# An antibody Fv against a Brevibacterium PTS sugar transporter

The target was a PTS sugar transporter from Brevibacterium, possibly a single domain of it. The site covered a face of β-strands, adjoining loops and part of a helix.

Target sequence: MDKAEQIVAGLGGADNIEDIEACITRLRVEITDGSQVDEAALKAAGAFGVVSQGEIVQVVVGPEADILVDDIKDLLP

Starting Fv: VH: EVQLVQSGAEVKKPGASVKVSCKASGYTFTDHDIYWVRQAPGQGLEWIGEISPRFRNTNFNEKFKSRATLTVDTSTSTAYLELSSLRSEDTAVYYCARLSDSSYWGQGTLVTVSS VL: DIQMTQSPSSLSASVGDRVTITCKASQNIFILVAWFQQKPGKAPKGLIYSANILFSGVPSRFSGSGSGTDFTLTISSLQPEDFATYYCQQLLEYPYTFGQGTKVEIK

Here is the predicted structure of the unmutated complex.
């Protein structure tokens, strides 16, 4: 799996993602079910950190953030 | 052209509140966070917190969490910082910023807290 | 909180000099550092993010390097307009702390 696919899987799959945006080095993601988020899988995909605040999950990815958001959006229904 | 234009200088007494506005233009307001930073006279930069206009979630430096409120009005593309229970050490220039692959900052708002 | 310690606190240099400013993080922040320039009476301006990537519009004489805990901002040939205070900032975890600043004065 490429990095975008690994991140989507770590976020609980495409159906678990309501919305996504890029910040300078982070993905900010609105999640349907927080219990499906696998922080260890996200770190294995290359995330430097994961921050959860209710249904908002931030994945720290570094300078690829904008490219990854575009790639992830292509994986969403 | 991206611009962040802040409200004018404020003079407040200890115990009061202040609300600083930051009006964004030149981009889709809901696409980027607004960061808030302050700088006391002669001092360095201090990160206050951030808000996502898209998700409305906020993250704070714990130092400010009990006294600071960050909000947005997407109909006017404006972000707000409200700081309550002001003290003399809150005297500072307050900046809003949008950081992406480009760096955009408001012009700063001087808040002076004095008796 | 992650502490960011800059060195030196101030320096004087001549136009054309190569200037190096360092920033040390109290824990591993990978590459998640940004550098800012601030001139007196003005808002800060972003120079570098993710350790070595220039913000749009920043002159190529600015460069950044480092990973882990030790980071460097380099100005390859100092110009008169580079007289300013420089700050590093970590962007790994909240609160996004700044270094205390390095003041660069032109001789």
């Amino acid at each position: 799996m490429d990095k975008a696919e690994q991140i989507v899987a770590g976020l609980g799959g495409a159906d678990n993602i309501e919305d996504i945006e890029a910040c300078i080095t982070r993905l900010r993601v609105e999640i349907t079910d927080g219990s499906q988020v696998d922080e260890a899988a996200l770190k294995a995909a290359g995330a430097f950190g994961v921050v959860s605040q209710g249904e908002i999950v931030q994945v720290v990815v570094g300078p690829e953030a904008d490219i990854l958001v575009d790639d992830i959006k292509d994986l969403l229904p | 052209e991206v611009q962040l234009v802040q409200s004018g200088a404020e003079v407040k007494k200890p115990g009061a509140s202040v609300k600083v506005s930051c009006k964004a233009s030149g981009y889709t307001f809901t696409d980027h966070d607004i960061y808030w930073v302050r700088q006391a006279p002669g001092q360095g930069l201090e990160w206050i917190g951030e808000i996502s206009p898209r998700f409305r979630n906020t993250n704070f430096n714990e130092k400010f969490k009990s006294r600071a409120t960050l909000t947005v009005d997407t109909s006017t593309s404006t972000a707000y910082l409200e700081l309550s229970s002001l003290r003399s050490e809150d005297t500072a220039v307050y900046y809003c910023a949008r950081l992406s692959d480009s760096s955009y900052w408001g012009q700063g708002t001087l808040v002076t807290v004095s008796s | 909180d992650i502490q960011m310690t800059q060195s030196p606190s101030s320096l004087s240099a001549s136009v054309g000099d190569r200037v190096t400013i360092t920033c040390k993080a109290s824990q591993n922040i990978f590459i998640l550092v940004a550098w800012f320039q601030q001139k007196p009476g003005k808002a800060p301006k972003g120079l570098i993010y993710s350790a070595n990537i220039l913000f749009s519009g920043v002159p190529s004489r600015f460069s950044g390097s480092g990973s882990g805990t030790d980071f460097t901002l380099t100005i390859s040939s100092l110009q008169p307009e580079d007289f300013a205070t420089y700050y590093c900032q970590q962007l790994l975890e909240y609160p996004y702390t700044f270094g205390q600043g390095t003041k660069v004065e032109i001789k």

Every complex here was modelled, and every outcome was a prediction rather than a measurement. Numbering is sequential along each chain. Binder residues are marked heavy or light, and all others belong to the target. Each step began from the template, the best design up to that point.

## The heavy-chain loops and neighbouring light-chain contacts

Step 1 was heavy F55M in CDR-H2, predicted to bind better than the starting template. Like the phenylalanine, methionine lay against target Asp19, Ile20, Glu21, Arg28, Glu30 and Ile56, while nearby heavy Asn57 gained a hydrogen bond to Arg28. A flexible side chain may have suited these strands better than a rigid ring. The swap was kept.

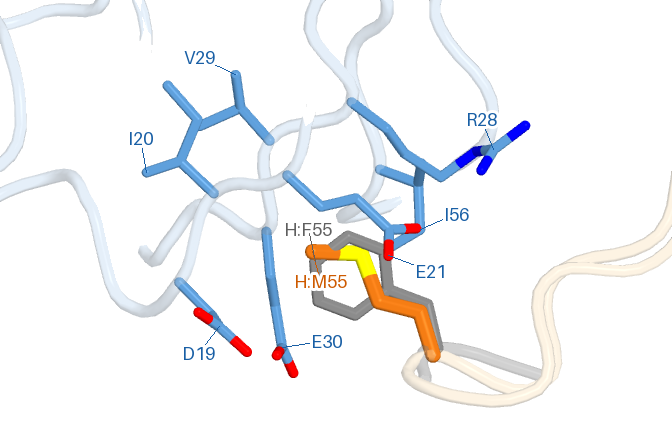
Heavy F55M near target Asp19, Arg28 and Ile56, with the old side chain gray, the new one orange and target residues blue. These views use one predicted model apiece and draw its polar contacts as dashes; the description keeps to bonds found in a majority of the models.

In step 2, the variant with heavy D101R and light L32I/Y96F was predicted to bind better than the template, and replaced it. Heavy Arg101 in CDR-H3 grazed target Asp66, plausibly a better charge match than the aspartate, which had no steady contact. Light Ile32 kept Phe48 and Val60 but lost Thr25. Light Phe96 still rested on Arg26, without the tyrosine's hydrogen bond. No single swap could be credited.

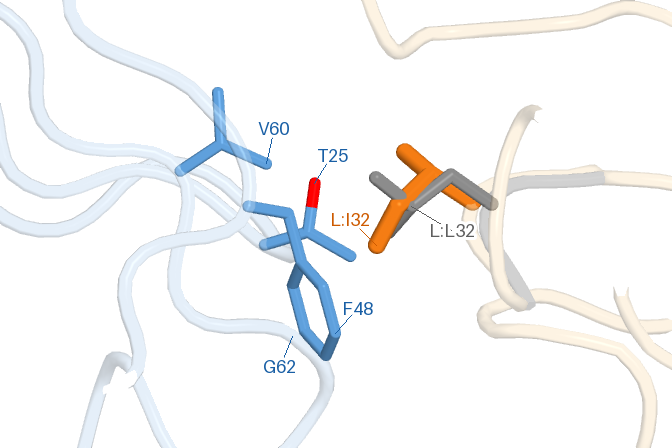
Light L32I beside target Thr25, Phe48 and Val60.

Step 3, heavy M55L, seemed to hurt predicted binding and was dropped. Leucine lost methionine's contacts with target Ile20, Val29 and Glu30, and the salt bridges from heavy Asp33 and heavy Glu50 to Arg26 disappeared. The shorter, branched side chain probably could not reach as far across the strands.

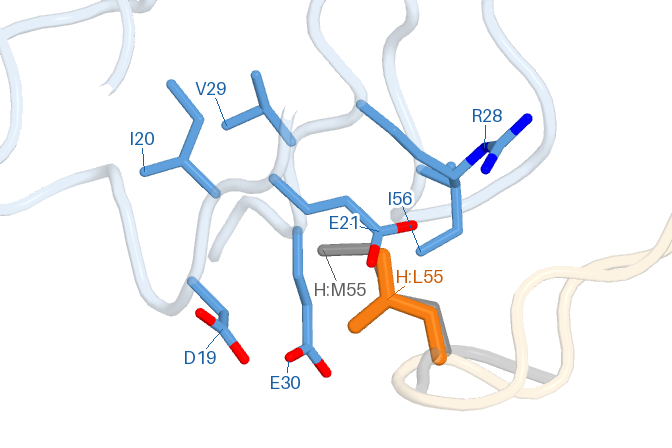
Heavy M55L among target Ile20, Arg28, Val29 and Glu30.

With heavy R54K/N57F and light F30Y in step 4, predicted recognition was about unchanged, and the template stayed. Heavy Lys54 preserved the salt bridge to target Asp19. Heavy Phe57 traded hydrogen bonds to Arg28 and Gln53 for broader packing, and light Tyr30 remained on Phe48. The swaps may have been individually neutral or may have offset one another.

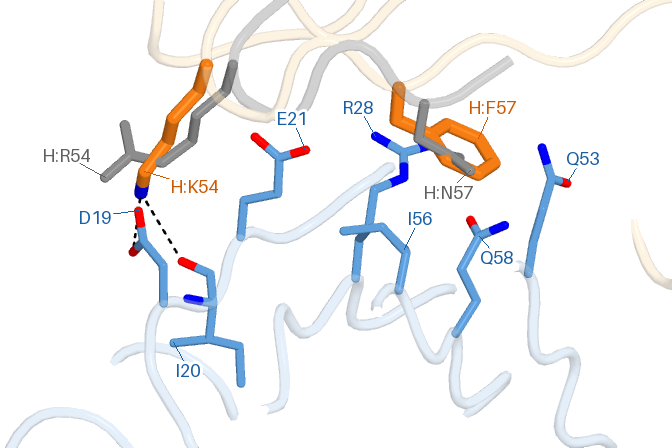
Heavy R54K/N57F near target Asp19, Arg28, Gln53 and Ile56.

## The Phe48 patch and the target's arginine pair

Carrying light F30I in step 5, the binder was expected to bind worse than the template. Both side chains at this CDR-L1 position touched target Phe48, so the contacts alone did not explain the loss. An aromatic ring may have made the better partner, and phenylalanine stayed.

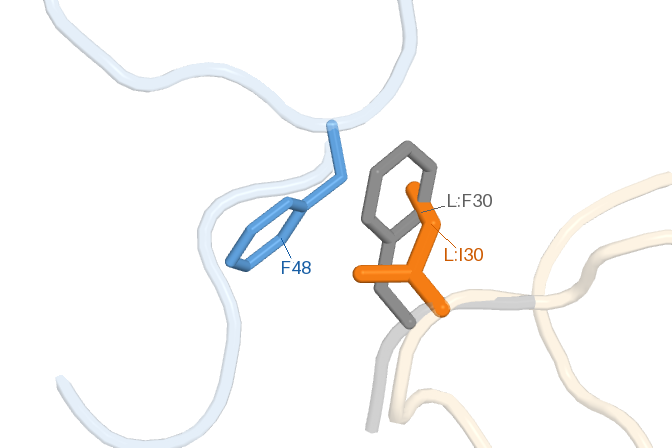
Light F30I beside target Phe48.

Step 6 combined heavy E50N/M55D with light I31E/Y49M, and modelled binding was far worse than the template's. The variant gave no reliable pose and was discarded. In the template, heavy Glu50 had paired with target Arg26 and Arg28, light Ile31 had touched Phe48, and light Tyr49 had covered Ile24 and Pro63. Removing those salt bridges and putting heavy Asp55 near target acids were both plausible causes.

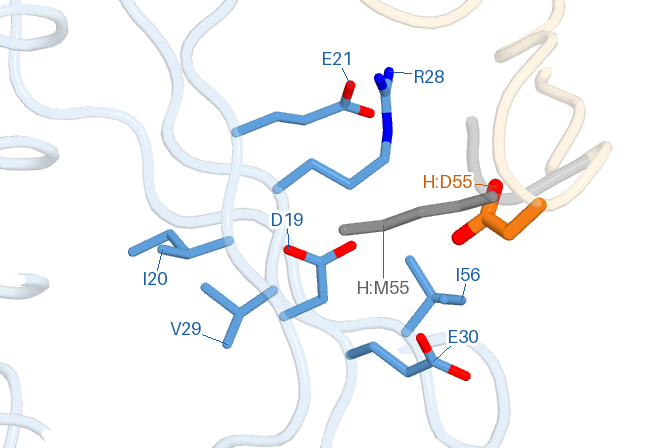
Heavy M55D, laid onto the template's pose, near target Asp19, Glu21, Arg28 and Glu30.

In step 7, the heavy T30K/D33E/T58V/S100N variant was computed to bind better than the template, and all four swaps were carried forward. In CDR-H1, the longer heavy Glu33 reached target Cys23 and kept the salt bridge to Arg28, though not to Arg26. Heavy Val58 lost a backbone hydrogen bond to Gln53. Heavy Lys30 and heavy Asn100, like their predecessors, only brushed Glu21 and Ile24 respectively. The contacts left the source of the gain unclear.

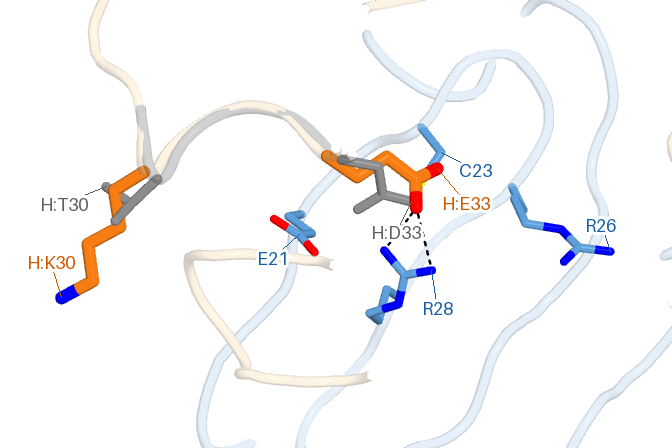
Heavy T30K/D33E near target Glu21, Cys23, Arg26 and Arg28.

Step 8, heavy N59H with light I32P/Y94K, seemed to hurt predicted binding severely and was dropped. The variant could not be placed with confidence. Previously, heavy Asn59 had hydrogen-bonded to target Gln53 and light Tyr94 to Arg26 and Gln58, while light Ile32 had met Phe48 and Val60. Proline may have distorted CDR-L1, and lysine may have been repelled by Arg26.

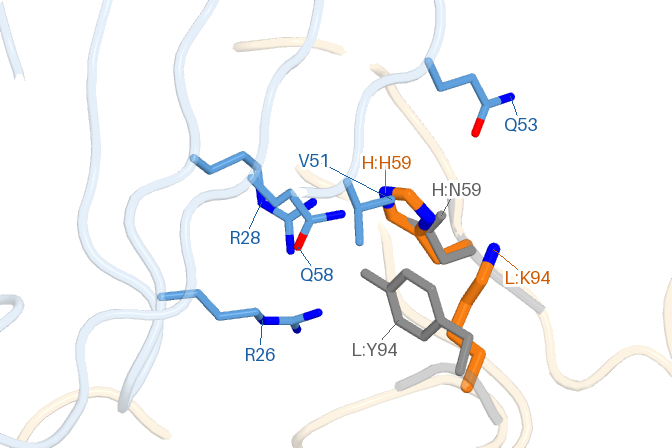
Heavy N59H and light Y94K near target Arg26, Gln53 and Gln58.

With heavy E50L/M55V and light L91V/L92T in step 9, predicted recognition was far poorer. Heavy Leu50 could not form the salt bridge to target Arg28, and heavy Val55 retained only Ile56 from methionine's broad footprint. In CDR-L3, light Thr92 lost the Phe48 packing and a backbone hydrogen bond to Arg26, while light position 91 remained marginal. Losses on both chains probably added up, and the template stood.

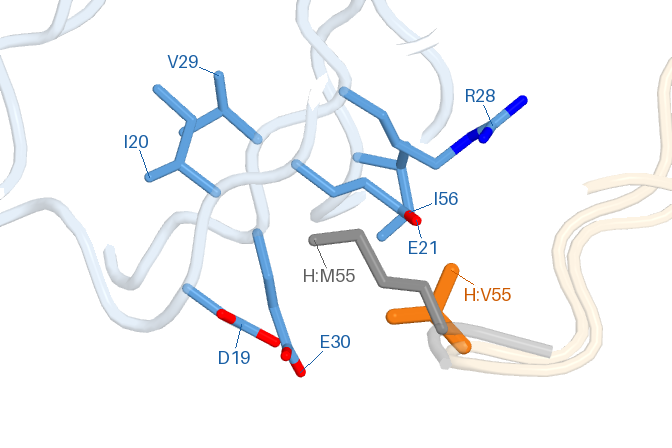
Heavy M55V near target Asp19, Arg28, Glu30 and Ile56.

## The light chain over Phe48, Ile24 and Pro63

Carrying light F30L/I31F/Y49F/L91F in step 10, the binder was expected to bind far worse than the template, and was set aside. Light Leu30 and light Phe49 kept their partners, light Phe31 added target Gly62 and Pro63, and light Phe91 reached Ile24. However, light Ile32 came off Phe48 and light Phe55 off Ile24. The added bulk may have displaced these neighbours, although the contacts did not clearly account for so large a loss.

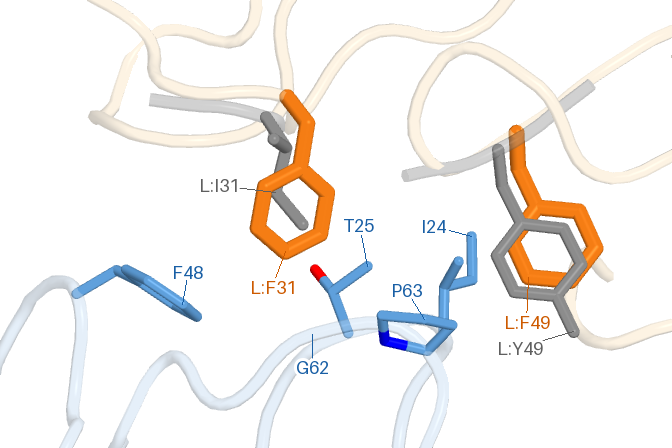
Light I31F/Y49F near target Ile24, Phe48 and Pro63.

Step 11, light I32A alone, was predicted to bind far worse than the template and was not kept. Isoleucine had sat against target Phe48 and Val60, whereas alanine made no lasting contact. Light Phe55 also lost Ile24. A methyl group was probably too small to cover this hydrophobic patch.

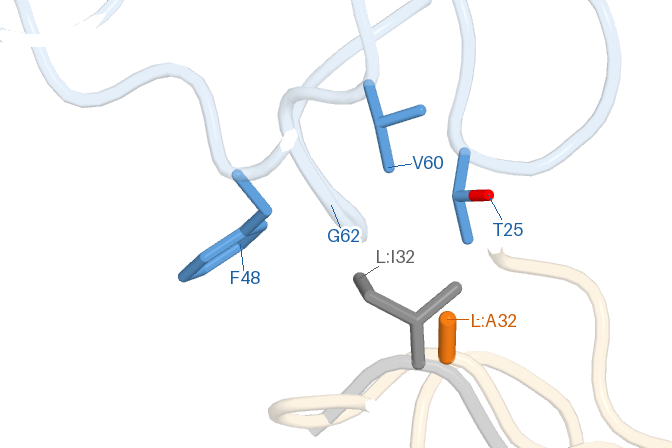
Light I32A beside target Thr25, Phe48 and Val60.

In step 12, the light I31D variant was computed to bind worse than the template and was dropped. Aspartate gave up isoleucine's contact with target Phe48. A carboxylate is costly to remove from water, which probably made it a poor neighbour for that ring.

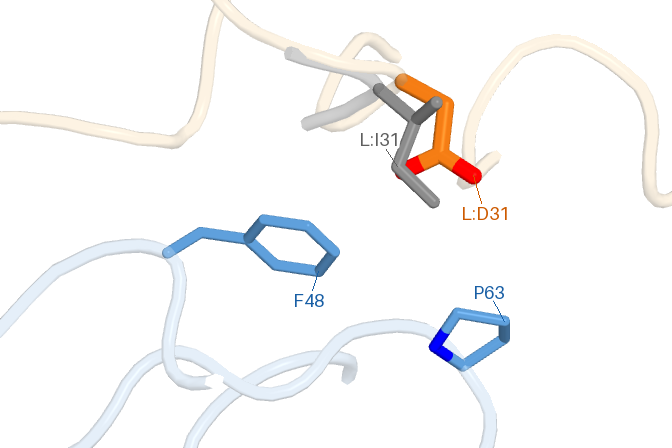
Light I31D beside target Phe48 and Pro63.

Step 13, heavy K30T/N100S with light I32L, restored three starting residues and seemed to hurt predicted binding. The heavy positions still only skimmed target Glu21 and Ile24, and light Leu32 regained Thr25 alongside Phe48 and Val60. These contacts did not explain the decline, and no single swap could be blamed. The template stayed.

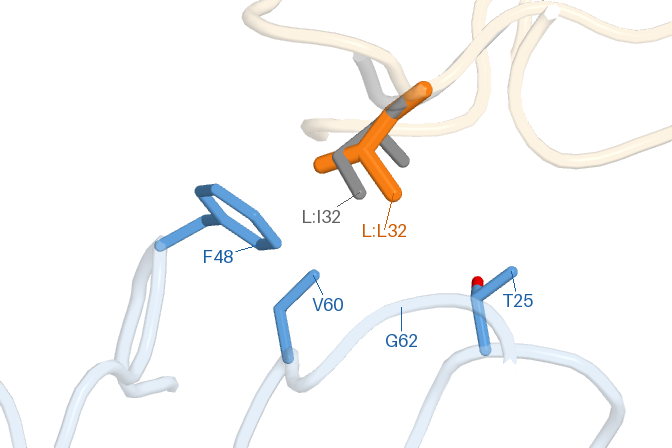
Light I32L beside target Thr25, Phe48 and Val60.

With heavy R101G and light Y49G/S50G in step 14, predicted recognition was far poorer. Heavy Arg101 had formed a salt bridge to target Asp66 in this template, and glycine removed it. The framework residue light Tyr49 took its Ile24 and Pro63 contacts with it, and light Gly50 in CDR-L2 scarcely reached Pro63. The glycines probably left this edge of the site uncovered, and none was kept.

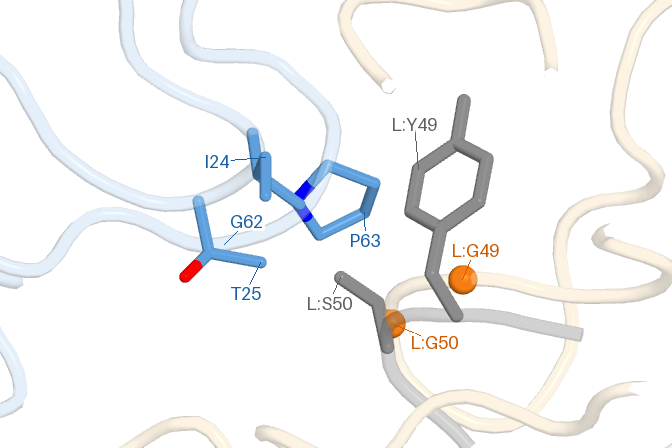
Light Y49G/S50G near target Ile24 and Pro63.

Carrying light F30N/S50G/F55I/Y94H in step 15, the binder was expected to bind far worse than the template, and was discarded. Light Asn30 still met target Phe48, but light Gly50 hardly touched Pro63 and light Ile55 lost Ile24. Light His94 kept the hydrogen bond to Arg26 but not to Gln58. Shrinking several contact residues together probably loosened the fit.

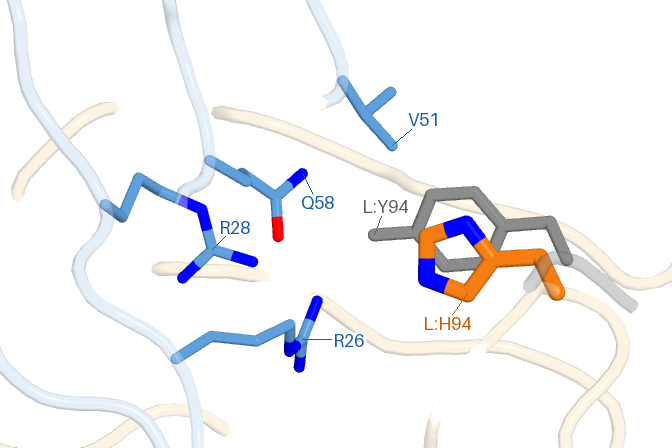
Light Y94H near target Arg26, Val51 and Gln58.

## The whole interface

The best design came from step 7 and was predicted to bind far better than the start, with a confidently modelled interface. It carried heavy T30K/D33E/F55M/T58V/S100N/D101R and light L32I/Y96F.

Final Fv: VH: EVQLVQSGAEVKKPGASVKVSCKASGYTFKDHEIYWVRQAPGQGLEWIGEISPRMRNVNFNEKFKSRATLTVDTSTSTAYLELSSLRSEDTAVYYCARLNRSSYWGQGTLVTVSS VL: DIQMTQSPSSLSASVGDRVTITCKASQNIFIIVAWFQQKPGKAPKGLIYSANILFSGVPSRFSGSGSGTDFTLTISSLQPEDFATYYCQQLLEYPFTFGQGTKVEIK

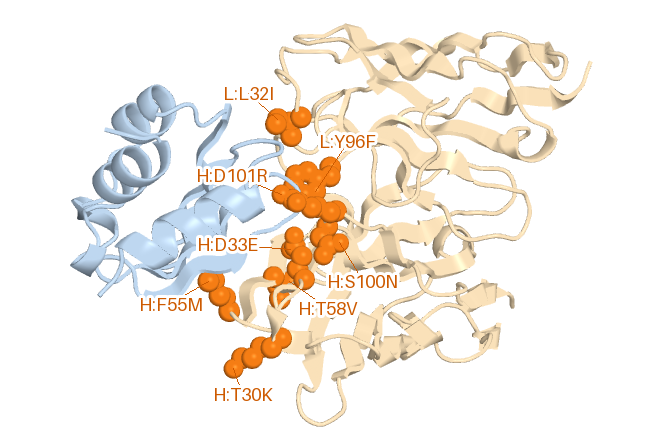
The final complex, with the target pale blue, the binder pale orange and side chains that differ from the start as orange spheres.

Single swaps gave the clearest guidance. At heavy position 55, the predictions favored long, flexible methionine over phenylalanine or leucine for the target's strands. Around target Phe48 and Val60, they favored a hydrophobic CDR-L1: aromatic light Phe30, nonpolar light Ile31 and especially the bulk of light Ile32.

Combined swaps suggested, less firmly, keeping acids at heavy positions 33 and 50 for target Arg28, heavy Arg101 for Asp66, and light Tyr94 for hydrogen bonds to Arg26 and Gln58. They also supported light Leu92 against Phe48, and light Tyr49 and light Phe55 over the Ile24 and Pro63 surface. The predictions disfavored trimming these side chains, placing acids at packing positions, and bundles of swaps that added bulky rings or a proline to the light-chain loops.